Researcher: The target is a response regulatory domain-containing protein from Planctomycetota: MAIRIIVAEDHTLIRETLSKFLQQEEDLEVVGQAADGDAAMELTEQLQPDVVLMDVSMPPVLSGLEATRWICRTWPQVKVIALSMYANKPYVTEMLKAGARGYVLKDADFDELLSAIRTVAEGKTYVSSAVNVGAANGG

The starting nanobody, numbered sequentially along its chain, is: QVQLQESGGGLVQAGGSLRLSCAVSGITFSRAIMYWYRQAPGKQRELVAIIYNGGPSGYADSAKGRFTISRDNTKNTVYLQMDNLKPEDTAVYYCNAELSGGNYWGQGTQVTVSS

This is the structural model for those sequences.
Amino acid sequence: MAIRIIVAEDHTLIRETLSKFLQQEEDLEVVGQAADGDAAMELTEQLQPDVVLMDVSMPPVLSGLEATRWICRTWPQVKVIALSMYANKPYVTEMLKAGARGYVLKDADFDELLSAIRTVAEGKTYVSSAVNVGAANGG
Amino acid sequence: QVQLQESGGGLVQAGGSLRLSCAVSGITFSRAIMYWYRQAPGKQRELVAIIYNGGPSGYADSAKGRFTISRDNTKNTVYLQMDNLKPEDTAVYYCNAELSGGNYWGQGTQVTVSS
């Protein structure tokens, strides 16, 4: 059974590129594409994916955080992976508190993203090691 | 200390080709997501092509089939091969590097396509 994924990213070229690459994997299926947090919430309700890849950089600011919180509260079986350029502890902590089960840096290699998707779909948590170093340095 | 230096622009006749280069220093190039943007006079800057470390690339509809982005991590350089150029491709082309901790822009190179 394929892992069903929604890709949430505001820039069309980036969203389409990620979706196309993910669909090359036999165990992955992109079932929806969202351009903002509101669309991500709507598509999640309609499609009930296994995983939502949430670009936390989508405008307006905090749109991805708010969508993550709503999705995770409303549909606990849906797993959210944050895609982010931010490794600093407060942002990582806020996404995890909102219910995200993964936090992956957008500049990570693609094999790491694939591993995160598969890990999170199994019910585990995935946080990039570079993010853990940034988050830990806050203490 | 971070530098992105575009080159390869110029004046070219419609139907012709140009190869843009962007040499990058001061960052870990192999981790950077590399982009080409362009900006025509009076227009907003638009994304033309993206290439991730490790392979995937994507193109704006206006560039598909004519432009090819590539990278050489041994030379810390990203390229944009532009074929079958049209007057509408006239713009300043900018290279952009994005990675955790930074977003860096070149100064741009002018491409002018005459009919």

Modeller: All structures and binding effects here are computed predictions, not measurements.

Researcher: Is I33->N in the binder's CDR1 tolerated without loss of affinity?

Modeller: No, predicted affinity falls sharply. I33 packs against the target's K106 and D107, whereas the asparagine design has no reliable pose. A polar amide is probably a poor replacement for that hydrocarbon surface. The starting sequence remains the template.

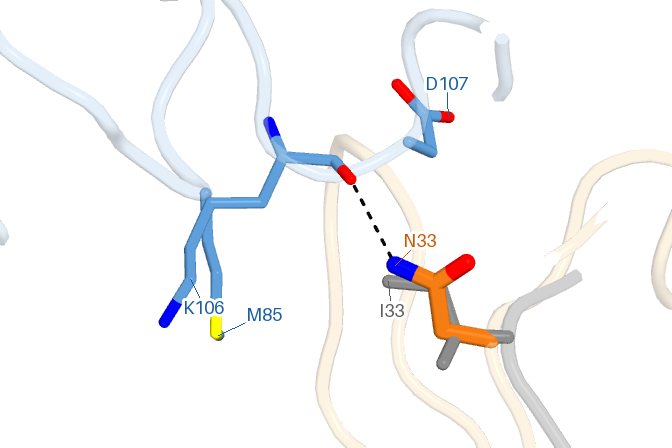
I33->N near the target's M85, K106 and D107, with the old side chain gray, the new one orange and target residues blue. These views use one predicted model apiece and draw its polar contacts as dashes; some don't hold up in repeat predictions, and the text doesn't count them.

Researcher: Are R31->L in CDR1 and I50->P in CDR2 together expected to enhance or reduce affinity?

Modeller: They are expected to reduce it greatly. R31 forms a salt bridge with the target's D107, and I50 rests on the target's helical L13. The new design cannot be placed with confidence. Leucine removes the charge and proline may distort the backbone, so either could be responsible.

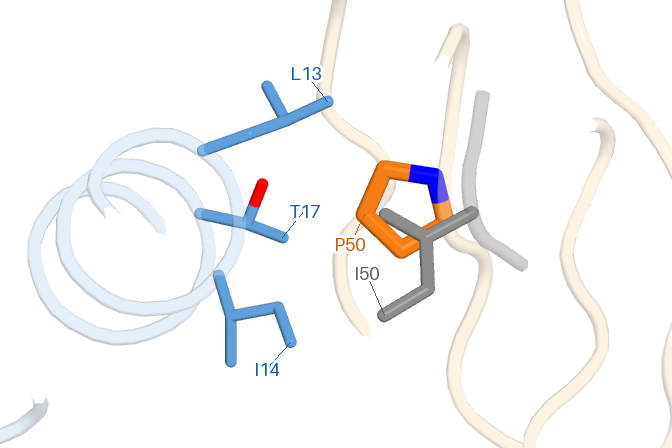
I50->P beside the target's L13, I14 and T17.

Researcher: Would R31->K alone count as an affinity-maturing substitution?

Modeller: No, it badly erodes predicted affinity. Lysine keeps the positive charge, yet no dependable pose emerges. This suggests that the target's D107 needs arginine's reach or its flat, hydrogen-bonding guanidinium group as well.

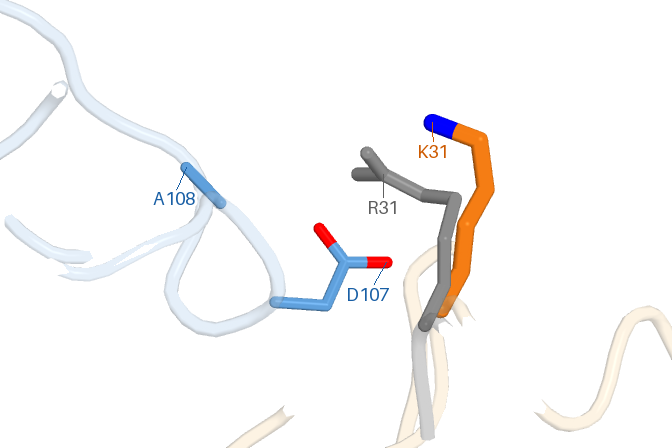
R31->K near the target's D107 and A108.

Researcher: Does S57->G in CDR2 undermine what the template does well?

Modeller: Yes, severely, according to the prediction. S57 only grazes the target's T17, so lost contact hardly explains why the pose becomes uncertain. Glycine may leave CDR2 too flexible.

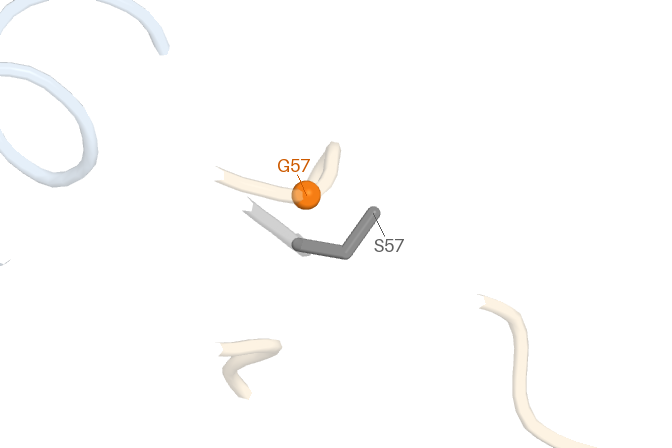
S57->G, with no target residue close enough to be drawn.

Researcher: Is the design with Y52->F and S57->E, both in CDR2, a stronger binder?

Modeller: Yes, it is predicted to be stronger, and it becomes the template. F52 packs on the target's T17 and L18 as tyrosine does, so the hydroxyl seems dispensable. E57 gains a backbone hydrogen bond to the target's K20. The binder's N53 also now hydrogen-bonds to the backbone of the target's D107 and packs on A108 and D109. CDR2 may be better seated, but neither substitution can take sole credit.

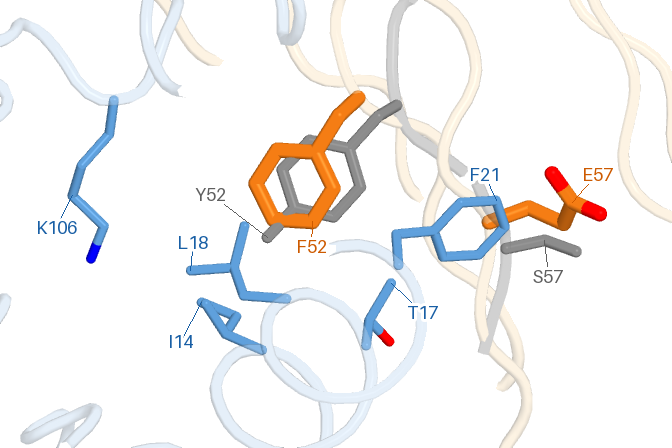
Y52->F and S57->E with the target's I14, T17, L18, F21 and K106.

Researcher: Is binding better after R31->E in CDR1 and G58->N in CDR2, or not?

Modeller: It is predicted to be much worse, with no trustworthy pose. Glutamate puts a negative charge where arginine pairs with the target's D107, which plausibly causes repulsion. G58 lies lightly against the target's L13 and T17, where asparagine might be crowded. The two effects cannot be separated.

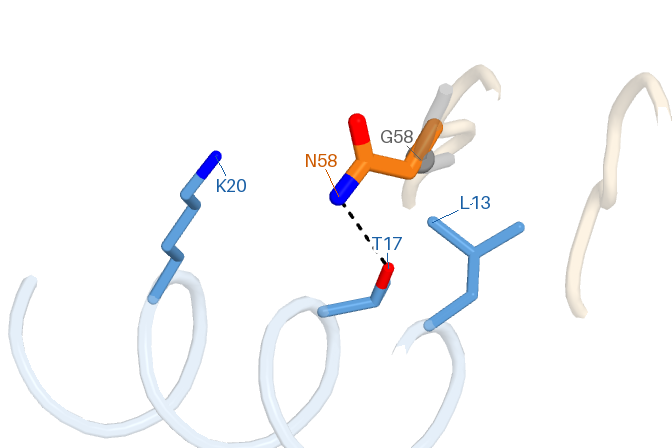
G58->N near the target's L13, T17 and K20.

Researcher: Is S100->T in CDR3 tolerated without loss of affinity?

Modeller: Yes, predicted affinity even improves, and this design becomes the template. Threonine keeps serine's backbone and side-chain hydrogen bonds to the target's D107, though it drops one to the backbone of the target's M85. The contacts do not explain the gain. Threonine's branching may steady the loop while retaining the hydroxyl.

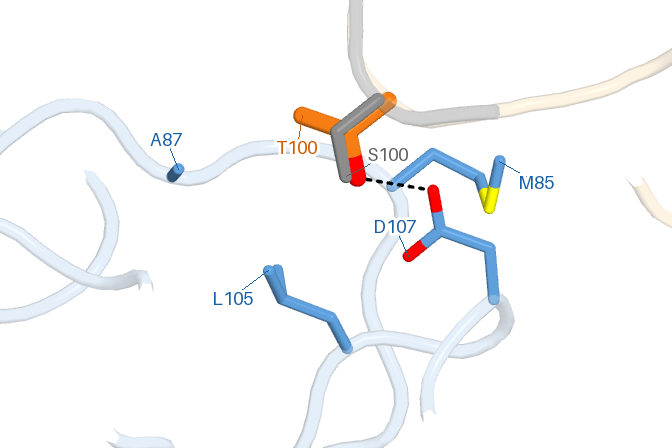
S100->T among the target's M85, A87, L105 and D107.

Researcher: Is R31->T expected to be affinity-enhancing or affinity-reducing?

Modeller: It is expected to be reducing. In this template, R31 packs against the target's D107 besides forming the salt bridge. Short, neutral threonine scarcely reaches that aspartate, which again points to a need for arginine's length and charged tip.

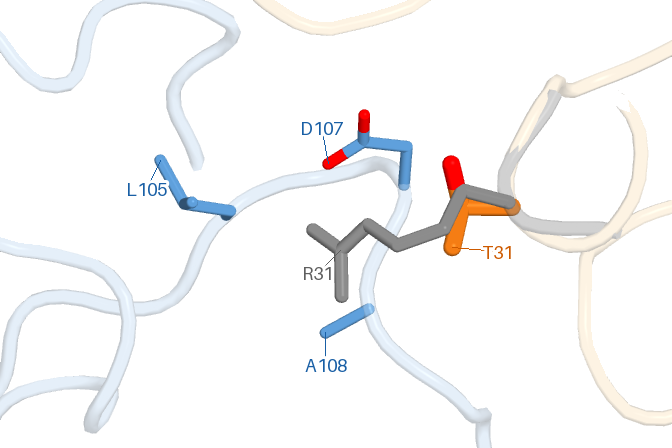
R31->T near the target's L105, D107 and A108.

Researcher: Would P56->I in CDR2 mature affinity?

Modeller: No, predicted affinity drops a long way. Isoleucine packs on the target's F21 and F110 just as proline does, and the binder's I33 picks up the target's M85. However, the binder's N53 loses its packing on A108 and D109, along with a backbone hydrogen bond it makes to F110 in the template. Proline's rigid ring probably shapes the loop so that N53 can reach them.

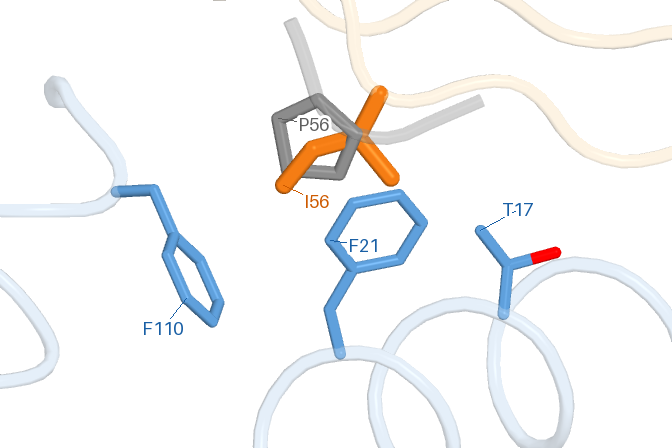
P56->I against the target's T17, F21 and F110.

Researcher: Do N53->K and Y59->W in CDR2 undermine the template's hold on the target?

Modeller: Yes, the predicted loss is large. K53 forms a salt bridge with the target's D109 but gives up asparagine's hydrogen bonds to the D107 and F110 backbone and its packing on A108. W59 only brushes the target's L13, as tyrosine does, and K20. The binder's R31 stops packing on D107, and its D61 nears the target's like-charged E16. The salt bridge seems poor compensation, though either substitution may contribute to the loss.

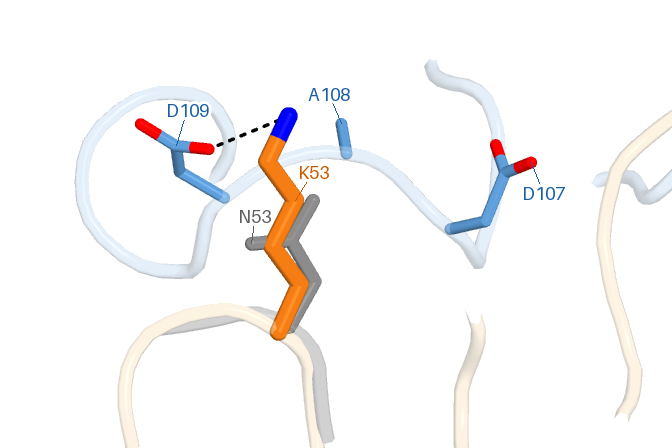
N53->K beside the target's D107, A108 and D109.

Researcher: Is the E57->A design a stronger binder?

Modeller: No, it is predicted to be weaker. Alanine merely skims the target's T17, K20 and F21. The backbone hydrogen bond to K20 disappears, as does the one between the binder's N53 and the target's F110. Since these are backbone bonds, glutamate probably helps indirectly, by positioning the loop.

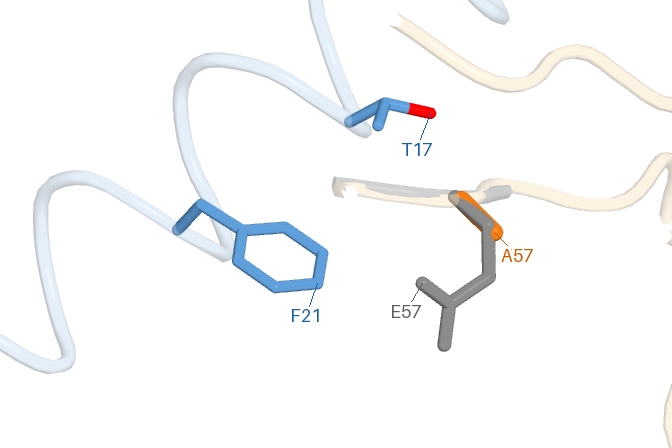
E57->A near the target's T17 and F21.

Researcher: Is binding better after G54->D in CDR2, or not?

Modeller: It is worse in the prediction. Glycine makes only glancing contact with the target's D109 and F110. Aspartate packs on both and hydrogen-bonds to the F110 backbone, but brings its negative charge close to D109. The binder's N53 gains a hydrogen bond to D109 while losing its packing there and on A108, and R31 no longer packs on D107. Repulsion and crowding likely outweigh the added contacts.

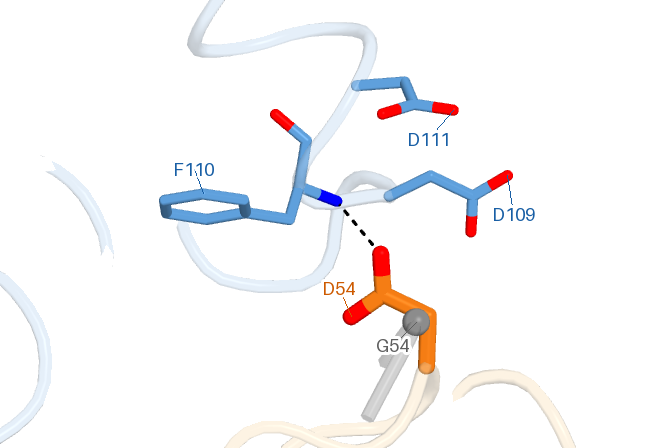
G54->D beside the target's D109, F110 and D111.

Researcher: Is E98->I in CDR3 tolerated without loss of affinity?

Modeller: No, much of the predicted affinity is lost. E98 packs on the target's M85, and although isoleucine might seem a natural partner for methionine, the design has no convincing pose. That contact does not explain the result. Branching near the backbone may disturb CDR3.

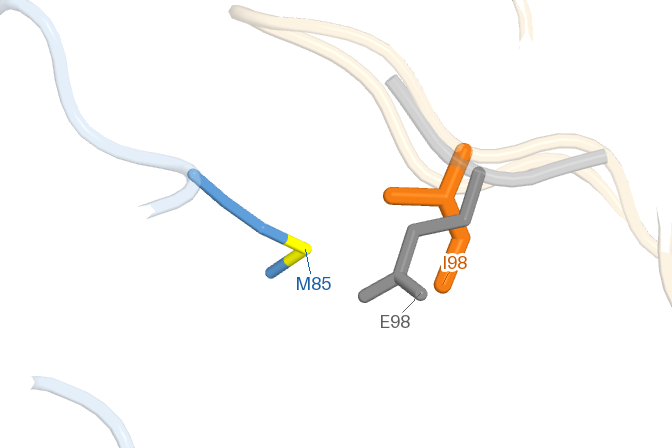
E98->I next to the target's M85.

Researcher: Are T100->G and G101->Y in CDR3 expected to enhance or reduce affinity?

Modeller: They are expected to reduce it heavily, leaving the binding mode unresolved. Glycine removes the hydroxyl that bonds to the target's D107, while tyrosine adds a large ring where G101 just meets the target's M85. Either change could unseat the loop.

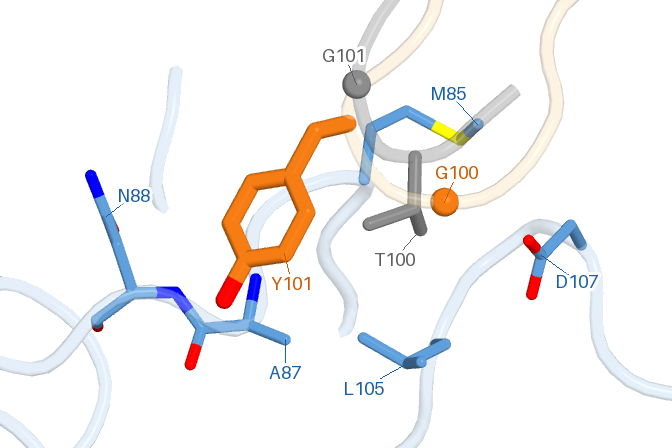
T100->G and G101->Y with the target's M85, A87, N88, L105 and D107.

Researcher: Would Y59->V be considered affinity-maturing?

Modeller: Yes, it matures predicted affinity and gives the new template. Valine, like tyrosine, makes only marginal contact with the target's L13. The one new interaction looks unfavorable, with the binder's framework D61 approaching the target's E16. The contacts therefore do not account for the improvement, although a compact, strand-favoring residue may suit this spot.

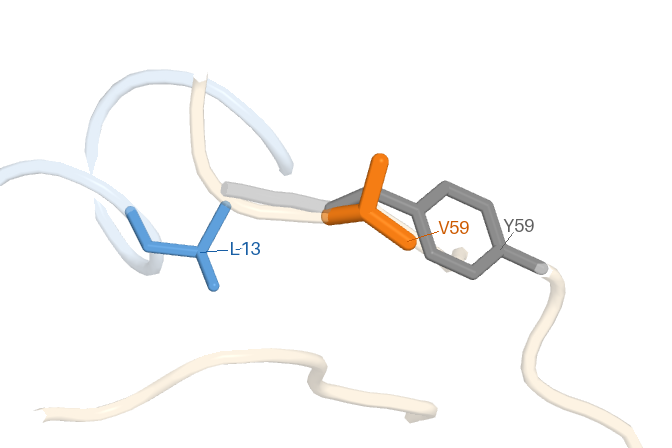
Y59->V near the target's L13.

Researcher: Do P56->F in CDR2 and G101->L in CDR3 undermine what the template does well?

Modeller: Yes, predicted binding weakens. F56 keeps proline's contacts with the target's F21 and F110 and adds T17, K20 and Q24, while the binder's F52 also reaches F110. L101 has no lasting contact, where glycine grazes the target's M85. As with isoleucine at 56, the binder's N53 lets go of A108, D109 and the F110 backbone. That fits a loop-shaping role for proline, though L101 may share the blame.

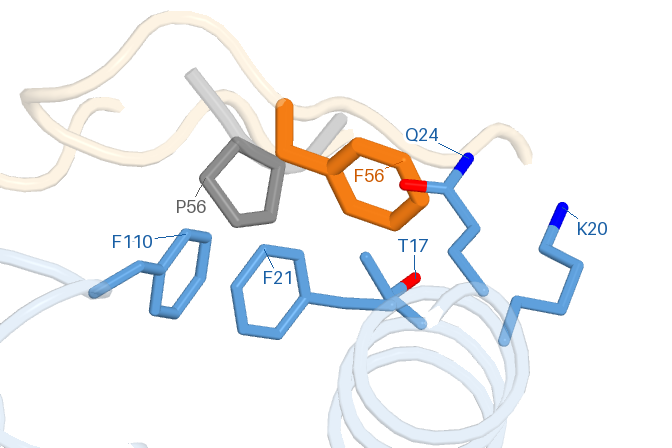
P56->F against the target's T17, K20, F21, Q24 and F110.

Researcher: Which design is best overall?

Modeller: The one carrying Y52->F, S57->E, Y59->V and S100->T. It has a confidently modelled interface and is predicted to bind far better than the starting nanobody.

Its sequence is: QVQLQESGGGLVQAGGSLRLSCAVSGITFSRAIMYWYRQAPGKQRELVAIIFNGGPEGVADSAKGRFTISRDNTKNTVYLQMDNLKPEDTAVYYCNAELTGGNYWGQGTQVTVSS

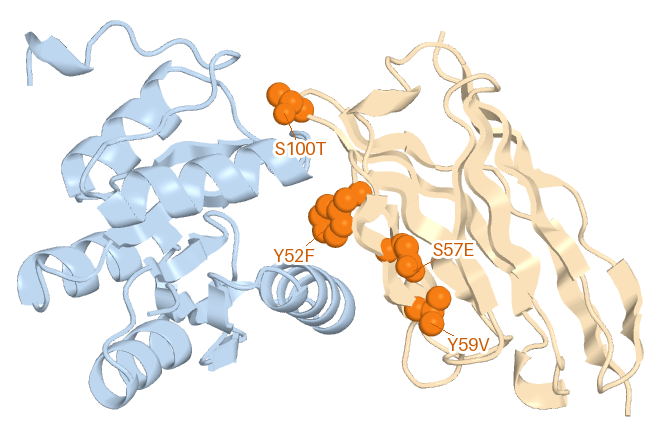
The final complex, with the target pale blue, the binder pale orange and the side chains that differ from the start as orange spheres.

Researcher: What does this target want from a binder?

Modeller: The predictions favor surrounding the target's D107 with complementary side chains. That means arginine at binder position 31 for the salt bridge, a small hydroxyl at 100, preferably threonine, and hydrophobic packing from I33 and L99. A compact amide at 53 reads the backbone of the same target loop, and glutamate at 98 is favored beside the target's M85.

The target's helical face, from L13 to F21, takes nonpolar packing from the binder's framework L47 and from I50, F52 and P56. Proline at 56 and glutamate at 57 appear to hold CDR2 in place, and valine is preferred to tyrosine at 59.

The predictions disfavor replacing R31, even with lysine, or putting asparagine at 33, an acid at 54, glycine or alanine at 57, or isoleucine at 98. Extra contacts from CDR2 are not expected to pay when they come at the cost of N53's fit against the target's D107 to F110 loop.